# Mutations in an antibody Fv against a cyanobacterial DUF3181 protein

Target, a DUF3181 family protein from Cyanophyceae: MSYSAPIEAIESLAANIGEAVYMDVAKWHLYLNDAKLHTLVAQRLYPIVEDDRISTSEINRVLQDIPIPLGAGRQQVPLLALIPETCINSLIRVLEDFQESF

Starting Fv: VH: QVQLVQSGAEVRKPGASVTVSCKTSGYRFGLHSIVWVRQAPGQGLEWMGVISNFDGKTYFAQKFKGRVTLTRDTSTSTVFMELSSLRSDDTAIYYCARYKYIADISGYSNVIDFWGQGTLVTVSS VL: DIVMTQSPLSLPVTPGEAASISCRSSQSLVDSNGNTYLDWYLQKPGQSPQLLIYLFSNRFTGVPHRFSGSGSGTEFTLKISRVEAEDVGVYYCMQQYDSPTFGQGTKVEIK

In silico complex, binder last:
């Protein structure tokens, strides 16, 4: 554990991401907080907020690199593939709003 | 471009207090923590403490608890370090520096990526 | 506090020669997620420190490829494959597993 880590900032961002972004799973909207993915996603996205690099391409790159196991565990799908495009737009707004409060 | 500009050199007597300021620019102040590191003449680096500019929470190395206070002024993007009950062995260059969060497939960490120019604090009778 | 012990404390080198600096921690720097919190900094003469390596083996942006880090939970090495004149200064390891601490420093100088 790093005592210098921005834990409170990341948890604040994670809460907003977790209730704004969902995956399409078998006709259900599975929100990231319910899937317990919101903290991981916030951690991976925090540097692009820090560096002022918020963009669809940067978000897609980050979400592409988060593997989600499927079925029998023989296949992994990038998280990006499970998230609707409308949620990508919501995520941009969440990140921008978070950044602007500082 | 990121800058951390510190206040000028200070001379104090034992038992006094000193405050060093660290004015930041070129980035969003609340997104990065500020760490303080000192270096006595001819000696190595010593980590003192950190302030989160997000919420103002602080953490200090055990050696400095009770003597160091870190505060921030968000409106001026400035951090202040106060060291009290000064002793001659507190003579050192005091650096403020910025933490940057790194998170990718290989892991996550907070690293010190930009440093101020340093402030010499001399404690002598 | 975790004690960080560097060796050697002084390392005279000839330009073009390889250099190797060791750092040992008094306890493991690996957390439950597999992150190893060991960083390397260089302080060139008259300058503030600069980051070289984070998470024991990753080069920070802009750091030349001649710098590499390796290690395990308590034993770490910084290698410079071909020392250049600009590499002189004091190298510090720093742990961030717990309340951060630096090693004593290794002074690299041209002999």
């Amino acid at each position: 554990m790093s005592y210098s880590a921005p834990i409170e900032a990341i948890e604040s961002l994670a809460a907003n991401i977790g209730e704004a972004v969902y995956m399409d799973v078998a006709k259900w909207h599975l929100y990231l907080n319910d899937a317990k993915l919101h903290t991981l996603v916030a951690q991976r996205l925090y540097p692009i907020v820090e560096d002022d690099r918020i963009s669809t391409s940067e978000i897609n790159r980050v979400l592409q690199d988060i593997p989600i196991p499927l079925g029998a565990g023989r296949q992994q799908v990038p998280l990006l593939a499970l998230i609707p495009e409308t949620c990508i737009n919501s995520l941009i707004r969440v990140l921008e709003d978070f950044q602007e409060s500082f | 471009q990121v800058q951390l500009v510190q206040s000028g050199a200070e001379v104090r007597k034992p038992g006094a207090s000193v405050t060093v300021s660290c004015k930041t620019s070129g980035y969003r102040f609340g997104l990065h923590s500020i760490v303080w590191v000192r270096q006595a003449p001819g000696q190595g680096l010593e980590w003192m403490g950190v302030i989160s500019n997000f919420d103002g929470k602080t953490y200090f190395a055990q050696k400095f608890k009770g003597r160091v206070t870190l505060t921030r002024d968000t409106s001026t993007s400035t951090v202040f370090m106060e060291l009290s009950s000064l002793r001659s062995d507190d003579t050192a260059i005091y650096y403020c520096a910025r933490y940057k969060y790194i998170a990718d497939i290989s892991g996550y960490s907070n690293v010190i990526d930009f440093w101020g120019q340093g402030t010499l604090v001399t404690v002598s009778s | 506090d975790i004690v960080m012990t560097q060796s050697p404390l002084s390392l005279p080198v000839t330009p073009g020669e390889a250099a190797s600096i060791s750092c040992r921690s008094s306890q493991s720097l690996v957390d439950s997620n597999g992150n190893t919190y060991l960083d390397w900094y260089l302080q060139k003469p008259g300058q503030s420190p600069q980051l070289l390596i984070y998470l024991f083996s990753n080069r920070f942006t802009g750091v030349p490829h001649r710098f590499s880090g390796s290690g395990s939970g308590t034993e770490f090495t910084l290698k410079i494959s071909r020392v250049e004149a600009e590499d002189v200064g004091v190298y510090y390891c720093m742990q961030q597993y717990d309340s951060p601490t630096f090693g004593q420093g290794t002074k690299v100088e041209i002999k």

The site comprises the target's N-terminal loop and nearby helical surfaces. Heavy Tyr101 lies among target Pro6, Ile10, Tyr46 and Pro47, while heavy Leu31 and Phe54 meet target Phe98 and Phe102. Salt bridges join heavy Lys57 to target Glu8, and heavy Lys100 to target Glu50 and Asp51. The light chain reaches target Tyr3 and Ser4.

All structures and outcomes here come from computation, and none from measurement. Numbering is sequential along each chain. Each variant is made from and compared with the template, the best design so far.

1. The variant has glutamine in place of heavy Ser33, serine in place of heavy Tyr101 and arginine in place of light Ser99. The original serines graze target Ser4 and Tyr3, respectively, whereas the tyrosine fills the patch around target Pro6 and Tyr46. The combination is predicted to diminish binding sharply, and no reliable pose emerges. Loss of the ring is a likely cause, though the other mutations may contribute.

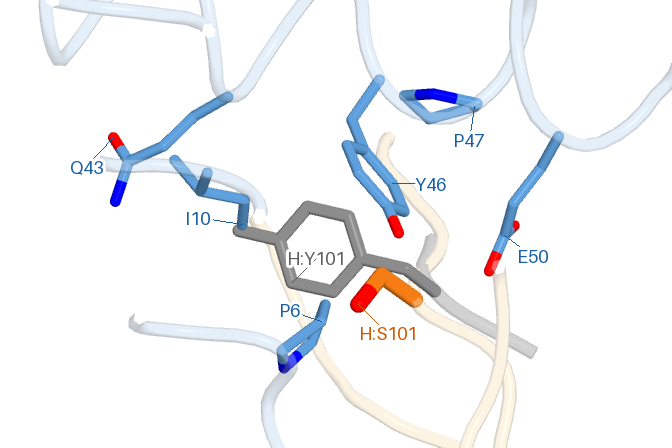
Serine in place of heavy Tyr101, overlaid on the template's pose near target Pro6, Ile10 and Tyr46, with the old side chain gray, the new one orange and target residues blue. Each close-up shows one of several predicted models, with close polar atoms joined by dashes; the discussion ignores those that don't recur across predictions.

2. Arginine goes in place of heavy Gly30, which skims target Phe102, and serine in place of heavy Ile105, which skims target Asp65. This pair is predicted to diminish binding. The arginine rests against target Phe102 and the serine just reaches target Arg44, but heavy Leu31 loses its packing with target Phe98. The added bulk may displace this neighbouring leucine.

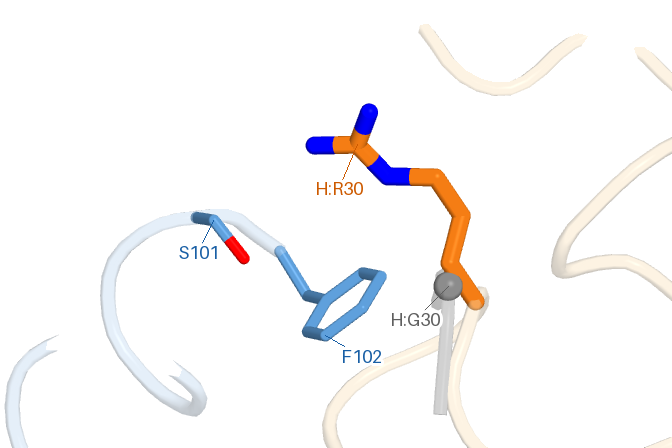
Arginine in place of heavy Gly30, beside target Ser101 and Phe102.

3. The mutations are tyrosine in place of heavy Leu31 and valine in place of heavy Asn110. The leucine contacts target Val49, Glu50, Phe98 and Phe102, and the asparagine hydrogen-bonds to the backbone of target Ser4. Predicted binding is greatly diminished, leaving the pose uncertain. Tyrosine may be too large for the leucine's niche, and valine has no hydrogen-bonding side chain.

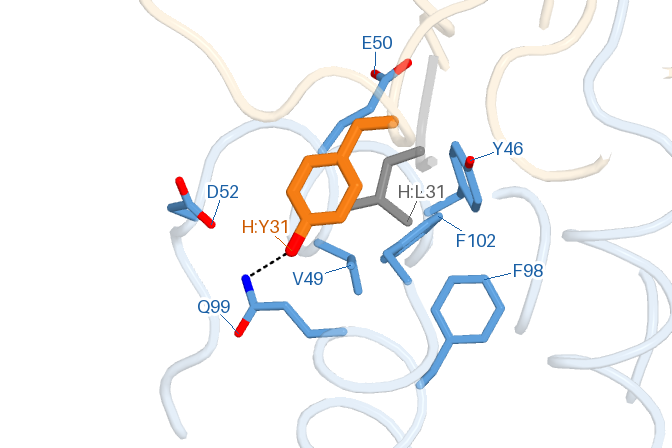
Tyrosine in place of heavy Leu31, among target Tyr46, Val49, Phe98 and Phe102.

4. This variant carries phenylalanine in place of heavy His32, which lies against target Glu50, and glutamate in place of heavy Tyr108, which brushes target Gln43. It is predicted to boost binding and becomes the template. Phenylalanine keeps the histidine's contact, and glutamate lightly touches target Met1 and Gln43. Elsewhere, some packing disappears, as does the hydrogen bond from heavy Asn110, so the contacts do not explain the gain.

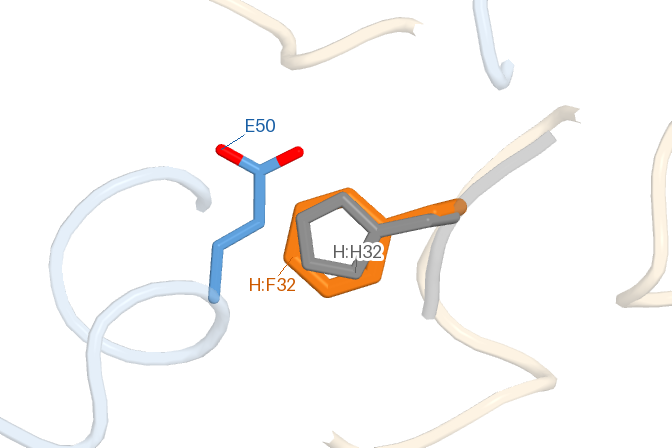
Phenylalanine in place of heavy His32, next to target Glu50.

5. Tyrosine stands in place of heavy Arg28, and leucine in place of heavy Phe54. In the template, the arginine forms a salt bridge with target Glu100 and a hydrogen bond to the backbone of target Phe102, while the phenylalanine covers target Glu8, Ala9 and Phe102. The mutations are predicted to diminish binding severely. No dependable pose results, but losing either the charge pair or the flat ring could be responsible.

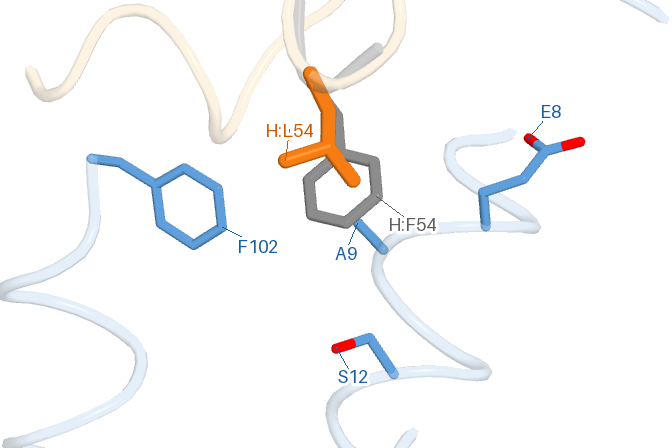
Leucine in place of heavy Phe54, overlaid on the template's pose near target Glu8, Ala9 and Phe102.

6. The heavy chain takes histidine in place of Phe32, tryptophan in place of Phe54 and serine in place of Tyr99. On the target, the old residues contact Glu50, the surface around Ala9, and Ser4, respectively. This set is predicted to diminish binding greatly, and the complex cannot be placed with confidence. Tryptophan may crowd its site, although its effect is inseparable from the others.

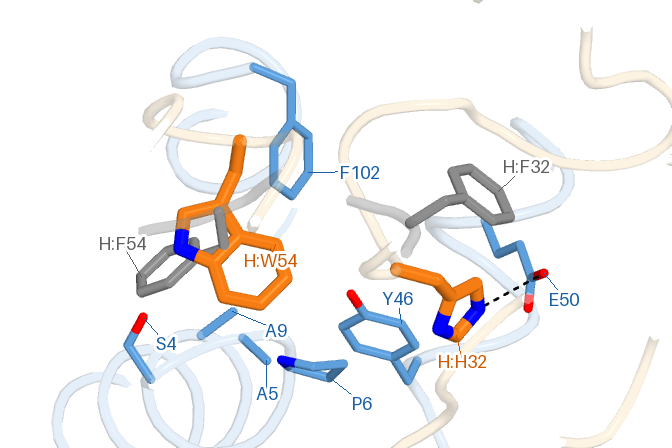
Tryptophan in place of heavy Phe54 and histidine in place of heavy Phe32, with target Ala9, Glu50 and Phe102.

7. Here the heavy chain has aspartate in place of Phe54, arginine in place of Tyr101 and serine in place of Asn110. The rings sit by target Glu8 and Tyr46, respectively, and the asparagine by target Ser4 and Ala5. Binding is predicted to diminish steeply, with no trustworthy pose. Burying charges where rings once packed is probably costly, and target Glu8 may repel the aspartate.

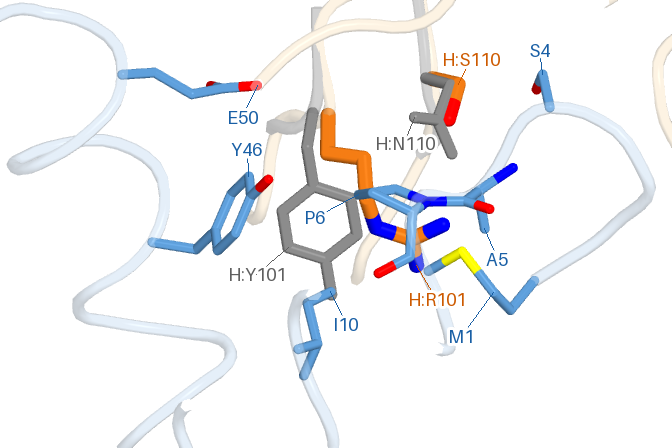
Arginine in place of heavy Tyr101 and serine in place of heavy Asn110, overlaid on the template's pose near target Ser4, Pro6 and Tyr46.

8. Leucine goes in place of heavy Tyr99, which leans on target Ser4, and histidine in place of heavy Glu108, which grazes target Met1 and Gln43. Predicted binding is about the same, so the template stays. Leucine only brushes target Tyr3 and Ala5, histidine finds no lasting partner, and light Tyr37 gains contact with target Ser2. Neither replaced side chain appears essential.

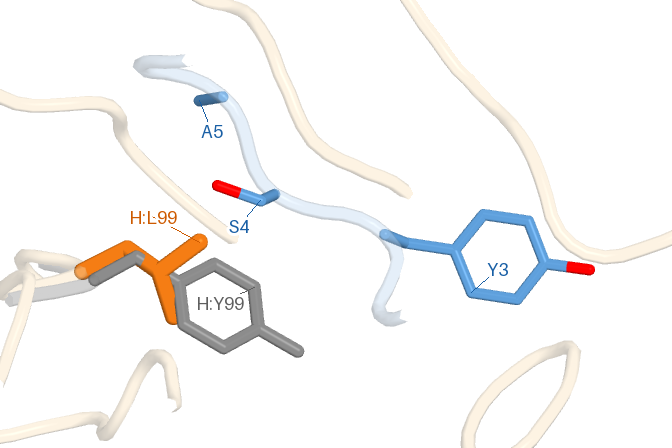
Leucine in place of heavy Tyr99, near target Tyr3, Ser4 and Ala5.

9. Tyrosine returns in place of heavy Glu108, alongside histidine in place of heavy Asn110. The glutamate skims target Met1 and Gln43, and the asparagine rests on target Ser4 and Ala5. The variant is predicted to diminish binding. Tyrosine meets target Gln43, and histidine settles on target Pro6, with which heavy Tyr101 no longer packs. Histidine may therefore intrude on that ring's site.

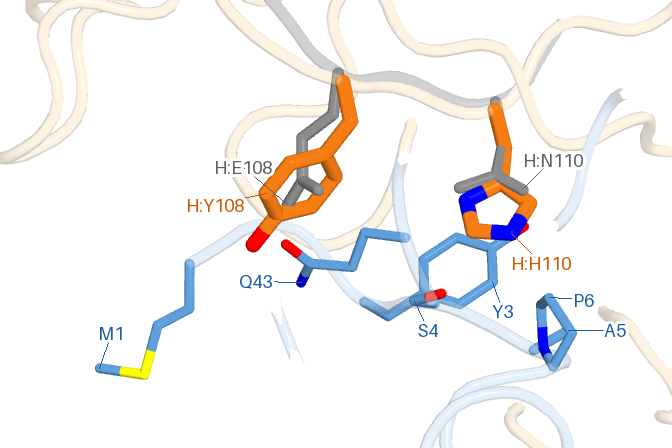
Histidine in place of heavy Asn110 and tyrosine in place of heavy Glu108, with target Ser4, Pro6 and Gln43.

10. The variant has alanine in place of heavy Ser52 and valine in place of light Leu29. Neither old residue consistently touches the target. Together the mutations are predicted to boost binding, and both enter the template. The new residues also lack steady contacts. Heavy Arg28 trades packing with target Phe102 for a hydrogen bond to the backbone of target Gln99, and heavy Asn110 loses its packing with target Ala5. An indirect effect on loop shape is possible.

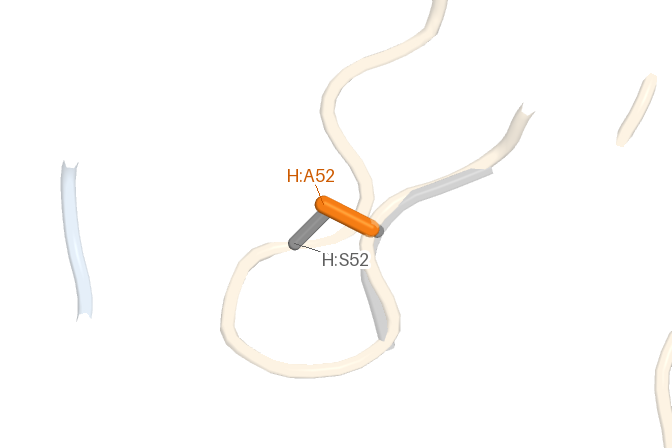
Alanine in place of heavy Ser52, with no target residue near enough to draw.

11. The mutations are phenylalanine in place of heavy Tyr101, glutamine in place of heavy Glu108 and serine in place of light Gln96. The tyrosine contacts target Pro6, Ile10, Gln43, Tyr46 and Pro47, while the others graze target Gln43 and the target's N-terminus, respectively. Predicted binding is essentially unchanged, and the template stands. Serine loses touch with the target, but phenylalanine keeps all the tyrosine's contacts, suggesting that the hydroxyl is dispensable.

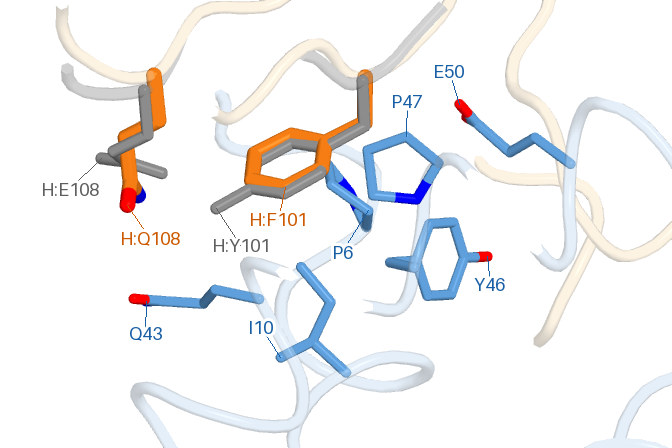
Phenylalanine in place of heavy Tyr101 and glutamine in place of heavy Glu108, with target Pro6, Gln43 and Tyr46.

12. Proline goes in place of heavy Ile105, which brushes target Arg44 and Asp65, and serine in place of light Gln96, which brushes target Met1, Ser2 and Ser4. Predicted binding holds level, and neither mutation is kept. Proline retains the same faint contacts, serine skims target Tyr3, and heavy Asn110 gains a hydrogen bond to target Ser2. Both positions seem tolerant, probably because their contacts are marginal.

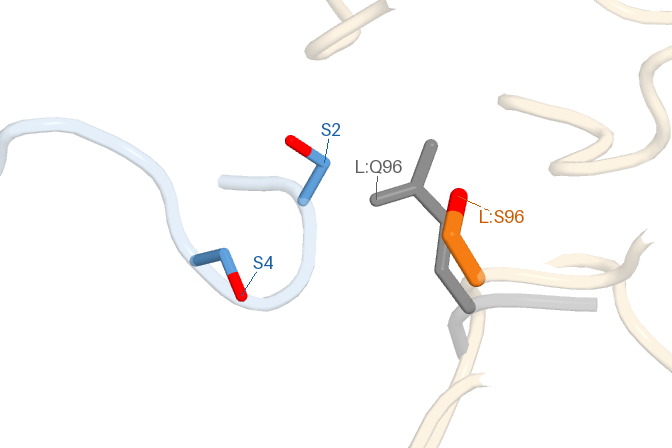
Serine in place of light Gln96, near target Ser2 and Ser4.

13. This variant has isoleucine in place of heavy Tyr101, in the patch around target Tyr46, and arginine in place of heavy Ala103, which lies against target Arg44. It is predicted to diminish binding sharply. Isoleucine keeps most of the ring's contacts but misses target Gln43. The new arginine sits close to target Arg44, which gains a salt bridge with heavy Glu108. Repulsion between the arginines, poorer filling of the patch, or both may explain the loss.

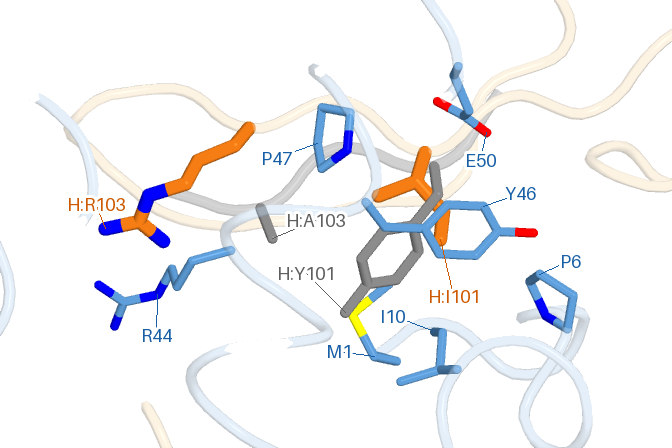
Isoleucine in place of heavy Tyr101 and arginine in place of heavy Ala103, with target Pro6, Arg44 and Tyr46.

14. The light chain takes glycine in place of Ser99 and tryptophan in place of Pro100, both of which rest against target Tyr3. Little change in binding is predicted, so the template remains. Glycine grazes target Met1, while target Tyr3 meets the tryptophan and gains contacts with heavy Ser33 and Val50. Heavy Arg28 loses its hydrogen bond to target Gln99 but regains target Phe102, so gains and losses may cancel.

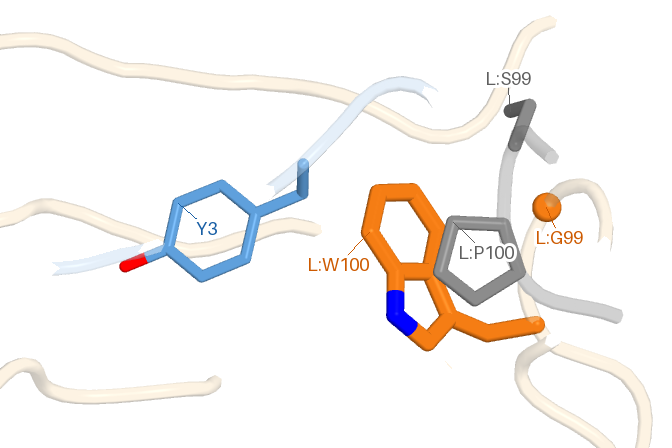
Tryptophan in place of light Pro100 and glycine in place of light Ser99, beside target Tyr3.

15. The variant carries phenylalanine in place of heavy Tyr59, methionine in place of heavy Ile102 and serine in place of light Asp98. The tyrosine packs against target Tyr3, which the aspartate only grazes, and the isoleucine skims target Pro47. The set is predicted to boost binding and becomes the template. Each new residue touches its predecessor's partner only lightly. Elsewhere, the backbones of heavy Asp104 and Asn110 gain hydrogen bonds to target Arg44 and Ser2, respectively, and light Gln96 packs against target Ser2. The loops may seat better, but no single mutation can be credited.

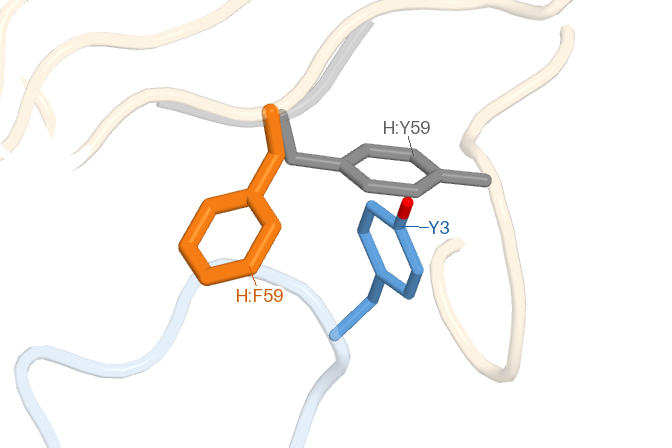
Phenylalanine in place of heavy Tyr59, beside target Tyr3.

The best design overall is variant 15: VH: QVQLVQSGAEVRKPGASVTVSCKTSGYRFGLFSIVWVRQAPGQGLEWMGVIANFDGKTFFAQKFKGRVTLTRDTSTSTVFMELSSLRSDDTAIYYCARYKYMADISGESNVIDFWGQGTLVTVSS VL: DIVMTQSPLSLPVTPGEAASISCRSSQSVVDSNGNTYLDWYLQKPGQSPQLLIYLFSNRFTGVPHRFSGSGSGTEFTLKISRVEAEDVGVYYCMQQYSSPTFGQGTKVEIK

It carries heavy Phe32, Ala52, Phe59, Met102 and Glu108 with light Val29 and Ser98. Together these are predicted to boost binding greatly over the start, and the modelled interface is confident.

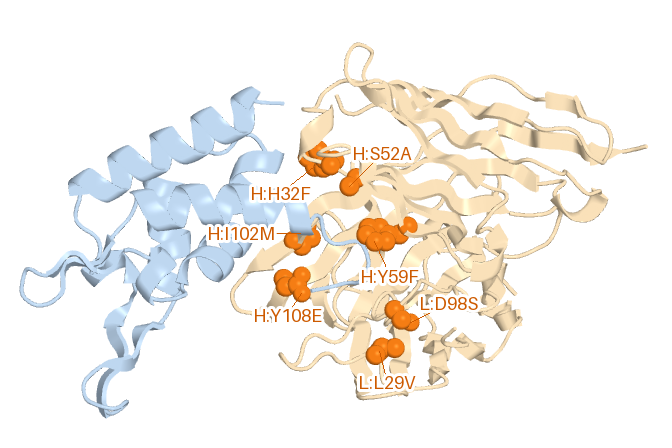
The final complex, with the target pale blue, the binder pale orange and side chains that differ from the start as orange spheres.

The predictions favor keeping a nonpolar heavy-chain core: tyrosine or phenylalanine at heavy 101 against target Pro6, Ile10, Tyr46 and Pro47, with heavy Leu31 and Phe54 around target Phe102. They also favor asparagine at heavy 110, along the target's N-terminal loop. Heavy Arg28, Lys57 and Lys100 pair with acidic target residues, although the lysines are never varied. The predicted gains come from mostly modest mutations around this core.

The predictions disfavor small or charged residues at heavy 101, replacement of heavy Leu31, Phe54 or Asn110, and positive charge beside target Arg44. Because every variant combines mutations, each of these preferences remains an inference.